Our target is the nucleotidyltransferase domain-containing protein from Candidatus Chrysopegis kryptomonas.

Target sequence: MVRKWKWELYLNSIEKLAIEKLKNELLKIDGVVKVILFGSKVRGDFPRKSSIKSGESDIDILIIIEDLSSKDAVIKCVSEIELEYDIVLSPVIYTLKEYETNLKLKSPFFERIENEGISLL

Starting nanobody, the first parent: QVQLVESGGGLVQPGGSLRLSCAASGFTDSIRTMAWFRQAPGKEREGVSWLYEGILGATYVDSVKDRFTISRHNANNTVYLQMNMLKPEDTAIYYCAARKRLSLNRDPAKYEYWGQGTQVTVSS

The two are predicted to dock like this:
Amino acid sequence: MVRKWKWELYLNSIEKLAIEKLKNELLKIDGVVKVILFGSKVRGDFPRKSSIKSGESDIDILIIIEDLSSKDAVIKCVSEIELEYDIVLSPVIYTLKEYETNLKLKSPFFERIENEGISLL
Amino acid sequence: QVQLVESGGGLVQPGGSLRLSCAASGFTDSIRTMAWFRQAPGKEREGVSWLYEGILGATYVDSVKDRFTISRHNANNTVYLQMNMLKPEDTAIYYCAARKRLSLNRDPAKYEYWGQGTQVTVSS
Repeated sequence: MVRKWKWELYLNSIEKLAIEKLKNELLKIDGVVKVILFGSKVRGDFPRKSSIKSGESDIDILIIIEDLSSKDAVIKCVSEIELEYDIVLSPVIYTLKEYETNLKLKSPFFERIENEGISLL
Repeated sequence: QVQLVESGGGLVQPGGSLRLSCAASGFTDSIRTMAWFRQAPGKEREGVSWLYEGILGATYVDSVKDRFTISRHNANNTVYLQMNMLKPEDTAIYYCAARKRLSLNRDPAKYEYWGQGTQVTVSS
């Protein structure tokens, strides 16, 4: 009750509902093995350039799949949630092999994910 | 073929502990996910815990989180389920299951290999 979930810090109520639905739908797709929120909705650093689009914040999501056989289903699932909830999702999709390779090589993006990403498991 | 044999079930009082074992034998090199499922009288079989090969680790259903721990002892191809703070609601037949694929999908129909089950009864 007094403890709040980490990934709720910078999501509004509609975004929270959309992410819960996305999580449940992705779990139904065989071969999805990891789902991680990252980016400004986790860090809280929204665009500050006073751009016309500063009021529309993407929700950045890393989705790891065992192999490419699940990719089309994942893309379709994300698109359906975007449409249903009228939100913008920015999916980044990698295979598990690509993810493991990048972690082993300590690539900057994946190091950042390991440090600040929130697993939706 | 892969064979799974569970052991460690029994009768325990509420608040007690049990450790279930799942010994795997046969062509186990192809197994990528090990899991525990349970089935209470009159209910459908439900997932309890999953242990994935590699860096993905272990996951649990919310009702057993922080009470149950799934682990693996690689030397003897055995997966364990340590169950602490047992409640009457945990009473069920517990099944070890395995599949050749890594997936967060928890549908029992996706699991290729099953043990025979071991009874856990939590009763005062």

In this talk, every structure and every binding outcome is a computational prediction, not an experimental measurement; residues are numbered sequentially along each chain.

## Mutant 1: R99→P

The first change swaps arginine for proline at position 99 of the nanobody, in CDR3. It is expected to hurt binding badly. In the parent, R99 forms a salt bridge with target D30, an acidic loop residue. P99 has no charge to offer D30, and the model no longer settles on a believable way for the two proteins to dock. Losing the charge probably contributes, though proline also stiffens the backbone, and this one mutant cannot separate the two effects. The parent stays as it is.

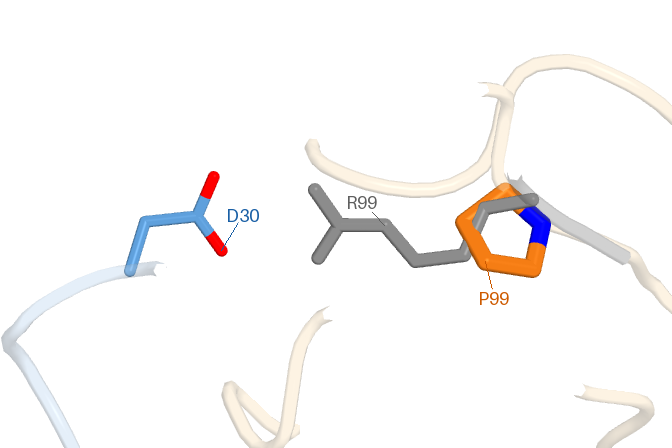
Close-up of R99→P, laid onto the parent's pose, with the old side chain in gray, the new one in orange and target residue D30 in blue. In every panel, a dashed line is a polar contact in that particular model; a bond that most other predictions lack is treated as absent in the text.

## Mutant 2: E112→D

Next, glutamate becomes aspartate at position 112, near the end of CDR3. Predicted binding is essentially unchanged. E112 has no lasting contact with the target in the parent, and D112 has none either. The two side chains carry the same negative charge and differ only in length, so a flat result is what we might expect from a position that doesn't touch the target. The change is not carried forward.

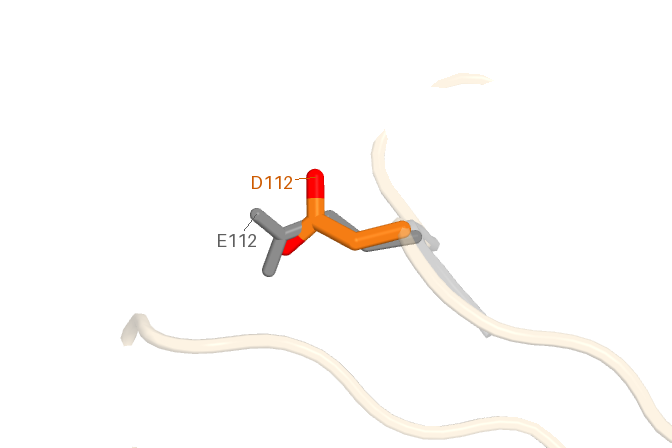
Close-up of E112→D, with no target residue near enough to be drawn.

## Mutant 3: S103→P

Here serine 103, in the middle of CDR3, becomes proline. The predicted effect is strongly negative. In the parent, S103 hydrogen-bonds to target D30, rests against it, and uses its side chain to hydrogen-bond to the backbone of target G31. Proline's side chain has no hydroxyl and cannot make those bonds, which may be why the modelled complex loses its defined arrangement. We keep the parent.

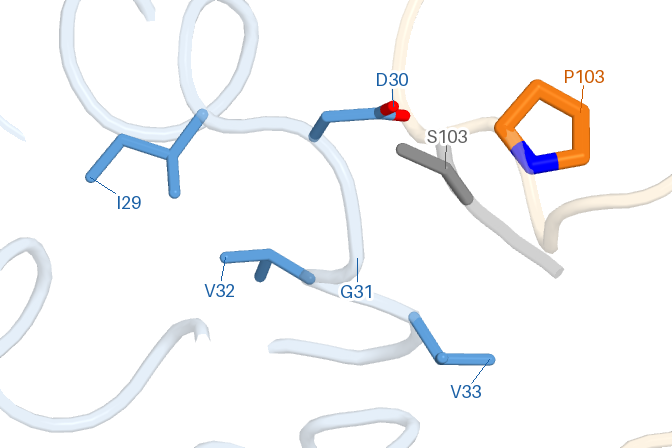
Close-up of S103→P with target residues I29, D30, G31, V32 and V33.

## Mutant 4: L104→P

One position along, leucine 104 is replaced by proline. This is predicted to impair binding severely. The parent's L104 does two jobs: its backbone hydrogen-bonds with the backbone of target V32, and its side chain sits against a greasy patch made by V32, V33 and L121. With P104, no dependable docked structure emerges. Proline is less bulky than leucine and has less capacity for backbone hydrogen bonds, so either job could suffer. The parent is retained.

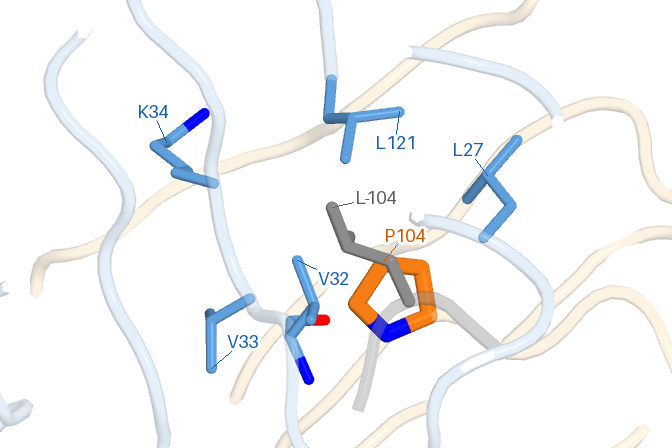
Close-up of L104→P with target residues L27, V32, V33, K34 and L121.

## Mutant 5: S103→I

We return to position 103, this time with isoleucine. Binding is again predicted to weaken by a large margin. The serine's hydrogen bonds to D30 and to the G31 backbone are at stake, and isoleucine, bulky and nonpolar, can form neither through its side chain. The prediction offers no trustworthy pose for I103. A small polar group seems to suit this acidic loop better than a greasy one. The parent still stands.

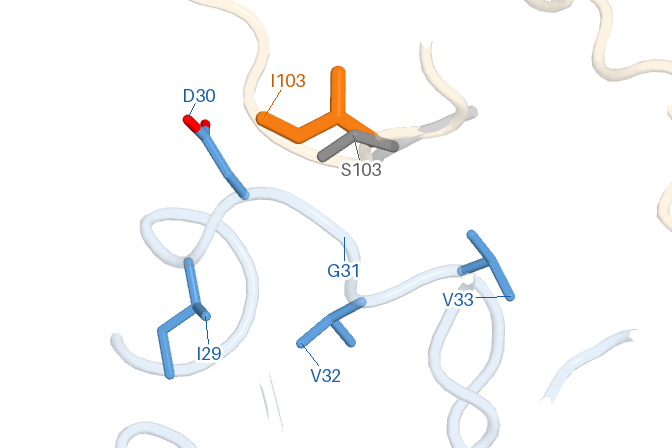
Close-up of S103→I with target residues I29, D30, G31, V32 and V33.

## Mutant 6: R101→L

Now arginine 101, also in CDR3, becomes leucine. The change is expected to hurt, and by a lot. R101 is the busiest residue in the parent: it forms salt bridges with target D30, E66 and D67, lies along E66, and hydrogen-bonds to S69. Leucine is uncharged and its side chain can replace none of those polar contacts, and the model cannot place the mutant with confidence. Among three acidic residues, the missing positive charge is the likely reason. The parent remains unchanged.

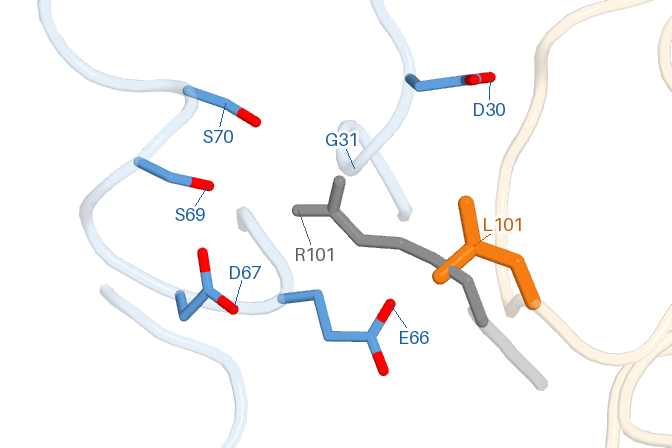
Close-up of R101→L with target residues D30, G31, E66, D67, S69 and S70.

## Mutant 7: A58→T with R101→K

Two changes arrive together: alanine 58 in CDR2 becomes threonine, and arginine 101 in CDR3 becomes lysine. Predicted binding is improved, so both join the parent. T58 has no stable contact with the target, just like A58 before it. K101 keeps a salt bridge with E66 and rests against D30, but the salt bridges to D30 and D67 and the hydrogen bond to S69 are gone. On paper that looks like a loss, so the contacts don't explain the gain, and we cannot say which change is responsible. K101 does at least preserve the positive charge that L101 lacked.

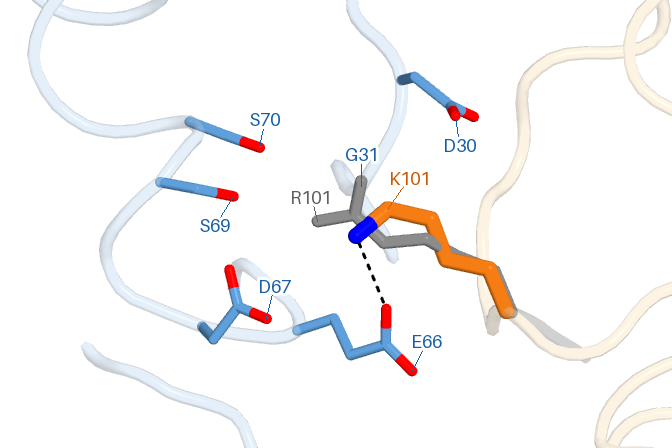
Close-up of the R101→K change with target residues D30, G31, E66, D67, S69 and S70.

## Mutant 8: L102→R

With T58 and K101 in the parent, leucine 102 in CDR3 becomes arginine. This is predicted to strengthen binding, and R102 is carried forward. L102 already lies against target E66, and its backbone hydrogen-bonds to that residue. R102 keeps both contacts, adds a salt bridge with E66 and reaches L96 on a nearby helix. Next door, K101 gives up its own salt bridge with E66 but now hydrogen-bonds to S69. A positive charge facing an acidic residue is a plausible source of the gain.

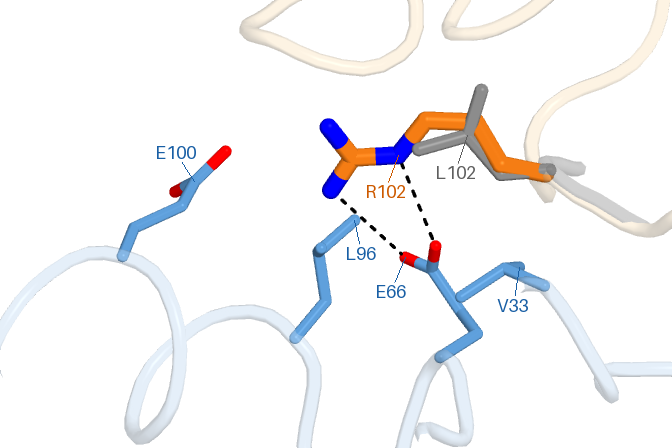
Close-up of L102→R with target residues V33, E66, L96 and E100.

## Mutant 9: K101→L with L104→I

This mutant pairs lysine 101 to leucine with leucine 104 to isoleucine. The predicted effect is negative and large. K101 touches target D30, G31 and E66 and hydrogen-bonds to S69; L104 fills the patch of L27, V32, V33 and L121 and keeps its backbone bond with V32. With both changed, the computed pose becomes unreliable. Loss of charge at 101 may matter, but the pair alone cannot divide the blame. The parent is kept.

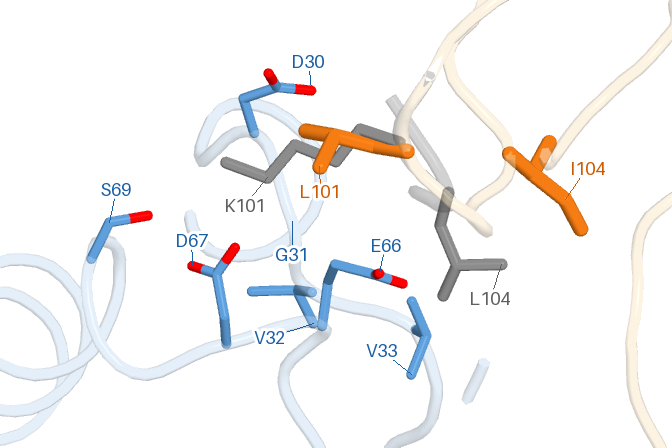
Close-up of K101→L and L104→I, laid onto the parent's pose, with target residues D30, G31, V32, V33, E66, D67 and S69.

## Mutant 10: L104→I

Now the isoleucine at 104 stands alone, with K101 intact. Predicted binding is still greatly reduced, so this change is damaging without any help from position 101. Isoleucine is as greasy as leucine and has the same number of atoms, yet the model finds no convincing pose. The difference is in where the side chain branches, so the patch around V32, V33 and L121 may be sensitive to shape as well as greasiness. The parent holds.

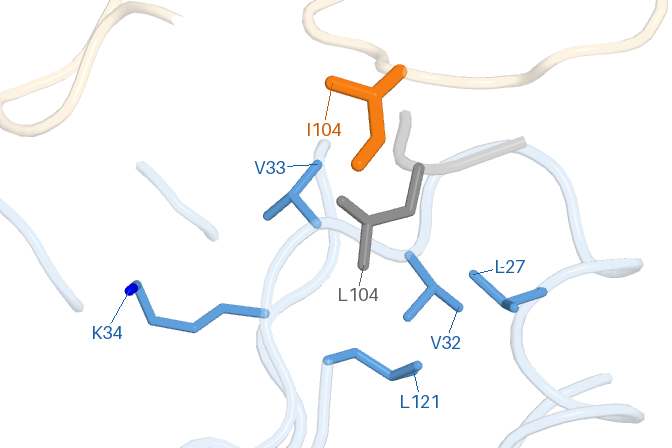
Close-up of L104→I, laid onto the parent's pose, with target residues L27, V32, V33, K34 and L121.

## Mutant 11: R102→T

Arginine 102 now becomes threonine. This is predicted to weaken binding, a clear loss but not a collapse. T102 keeps the backbone hydrogen bond to target E66, adds another hydrogen bond to it, and touches V33. What disappears is R102's salt bridge with E66 and its contact with L96. K101 regains a salt bridge with E66 but drops its bond to S69. The shorter, uncharged side chain probably makes a poorer partner for E66. R102 stays in the parent.

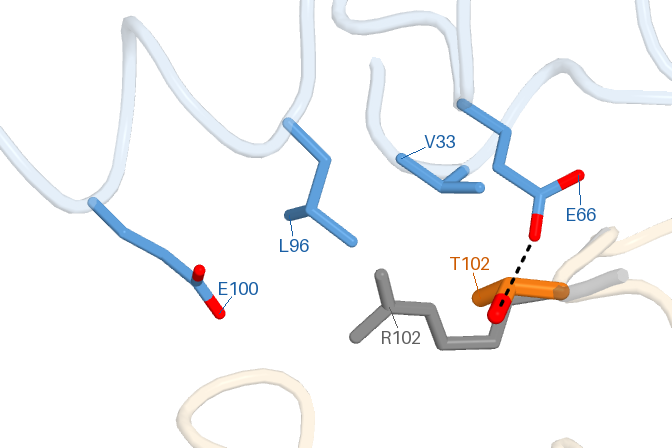
Close-up of R102→T with target residues V33, E66, L96 and E100.

## Mutant 12: S103→I with N105→R

Serine 103 becomes isoleucine again, now alongside asparagine 105 to arginine. The pair is expected to hurt binding heavily. In the parent, S103 still bonds to D30 and the G31 backbone, while N105's side chain hydrogen-bonds to the backbone of target L27 and K28. Neither new residue gets a reliable position. I103 alone was already predicted to be very damaging in an earlier parent, so N105→R can't be judged from this result. Neither change is kept.

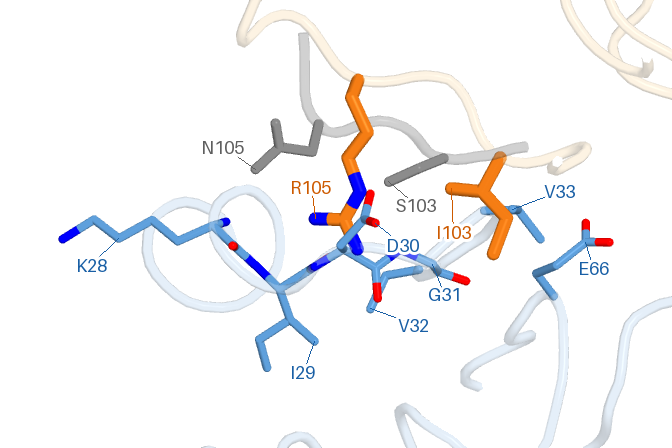
Close-up of S103→I and N105→R, laid onto the parent's pose, with target residues K28, I29, D30, G31, V32, V33 and E66.

## Mutant 13: L104→S

Position 104 comes up once more, with leucine replaced by serine. The change is predicted to impair binding by a wide margin. Leucine's side chain meets L27, V32, V33 and L121 on the target, all of them nonpolar. Serine is small and polar, so it likely leaves that patch poorly filled, and the docked arrangement can no longer be trusted. The parent keeps L104.

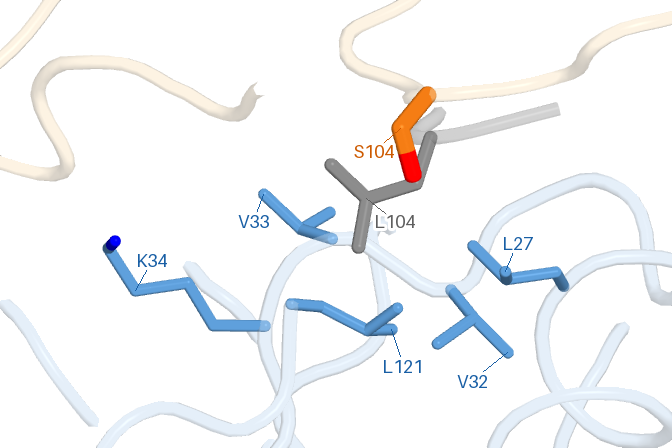
Close-up of L104→S with target residues L27, V32, V33, K34 and L121.

## Mutant 14: S103→D

Serine 103 becomes aspartate, which is polar but negatively charged. Predicted binding drops sharply. S103 hydrogen-bonds to D30 on the target, and D103 would bring a second negative charge close to it. Repulsion between the two is a reasonable explanation for the model's failure to find a firm pose. Being polar, then, does not appear to be enough here. S103 remains.

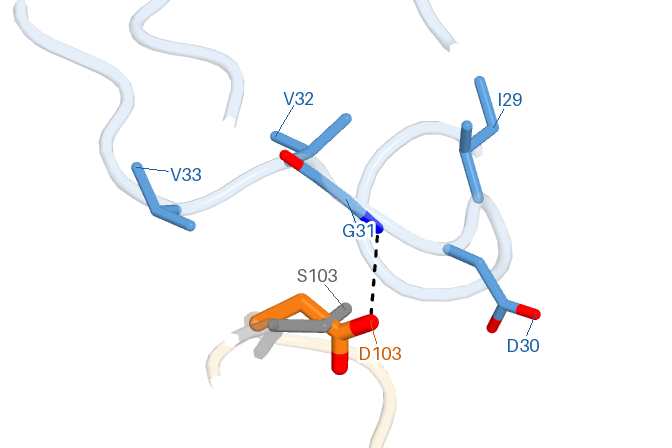
Close-up of S103→D with target residues I29, D30, G31, V32 and V33.

## Mutant 15: I55→K

We move to CDR2, where isoleucine 55 becomes lysine. The change is expected to hurt, again severely. I55 rests against target Y99 and E100 on a helix. Lysine might seem a fair match for E100, but no credible pose appears. Perhaps the cost is putting a charged, flexible chain where a compact greasy one sat beside Y99. The parent is unchanged.

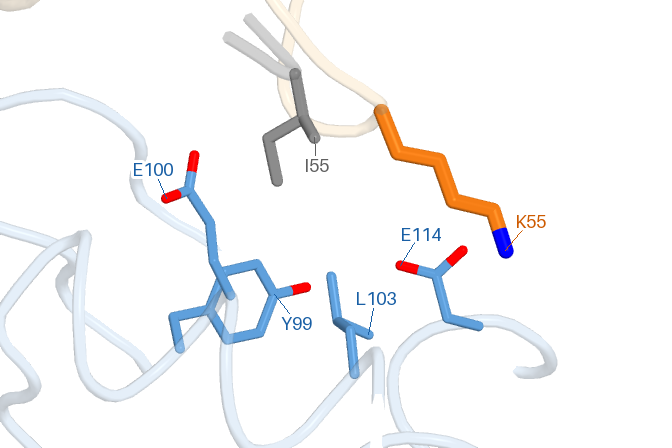
Close-up of I55→K with target residues Y99, E100, L103 and E114.

## Mutant 16: I55→V

The same isoleucine now becomes valine, a much gentler change. Even so, the predicted effect is strongly negative. V55 still touches both Y99 and E100, so the listed contacts do not explain the size of the drop. Valine is one carbon smaller, and slightly looser filling is a possible cause, no more than that. I55 stays.

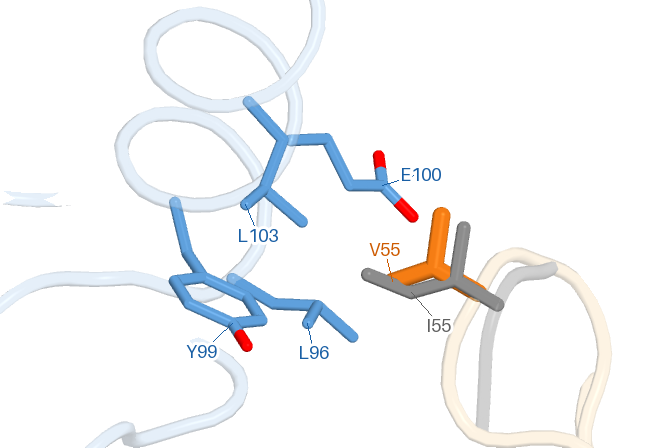
Close-up of I55→V with target residues L96, Y99, E100 and L103.

## Mutant 17: K101→R

Lysine 101 becomes arginine, the residue the starting design had, but now with T58 and R102 around it. Predicted binding is improved, and R101 enters the parent. K101 touches D30, G31 and E66 and hydrogen-bonds to S69. R101 forms salt bridges with D30 and D67, hydrogen-bonds to the D30 backbone and to both S69 and S70, and still lies against E66. Arginine's larger charged group, able to form several hydrogen bonds, probably suits this acidic, polar corner.

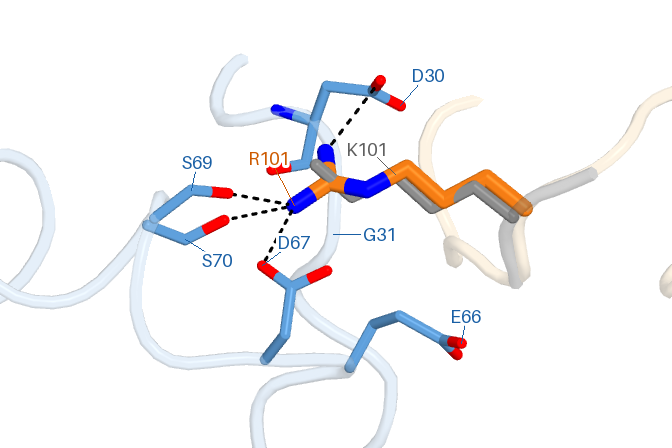
Close-up of K101→R with target residues D30, G31, E66, D67, S69 and S70.

## Where the design ends up

This last mutant is the best design overall, with a large predicted improvement over the start. Since position 101 is arginine again, only two changes remain: A58→T and L102→R.

Final sequence: QVQLVESGGGLVQPGGSLRLSCAASGFTDSIRTMAWFRQAPGKEREGVSWLYEGILGTTYVDSVKDRFTISRHNANNTVYLQMNMLKPEDTAIYYCAARKRRSLNRDPAKYEYWGQGTQVTVSS

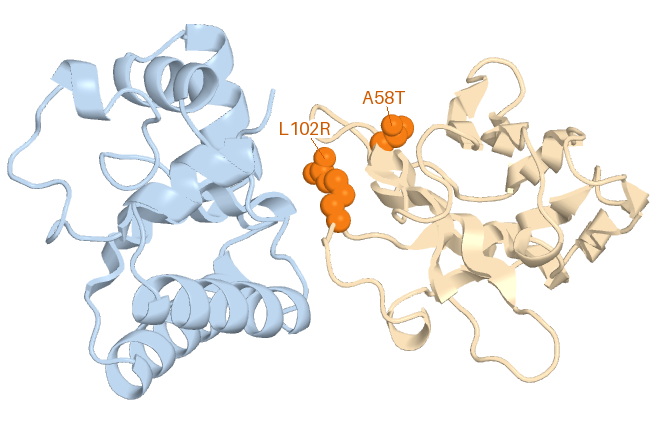
The whole final complex, with the target in pale blue, the nanobody in pale orange and the side chains that differ from the start as orange spheres.

## What this target wants from a binder

The predictions favor a CDR3 that brings positive charge to the target's acidic loops. Position 101 needs a basic residue to meet D30, E66 and D67. Arginine is preferred over lysine in the final setting, though the earlier paired mutant leaves that ranking dependent on context. At 102, arginine facing E66 is favored over both leucine and threonine. R99 pairs with D30, but only proline was tried there, so its charge is a sensible feature to keep rather than a proven need.

Between these charges and the greasy patch, position 103 favors small, uncharged and polar: serine outdoes proline, isoleucine and aspartate. Position 104 wants leucine itself against L27, V32, V33 and L121, since proline, serine and even isoleucine are all predicted to fail. In CDR2, isoleucine 55 is favored beside Y99 and E100, and neither lysine nor valine replaces it.

Some questions stay open. T58 touches nothing steadily and was never tested apart from a change at 101, and N105 was altered only alongside S103. The things to avoid are clearer: removing positive charge at 101 or 102, adding negative charge near D30, and assuming that a similar greasy side chain will do at 55 or 104.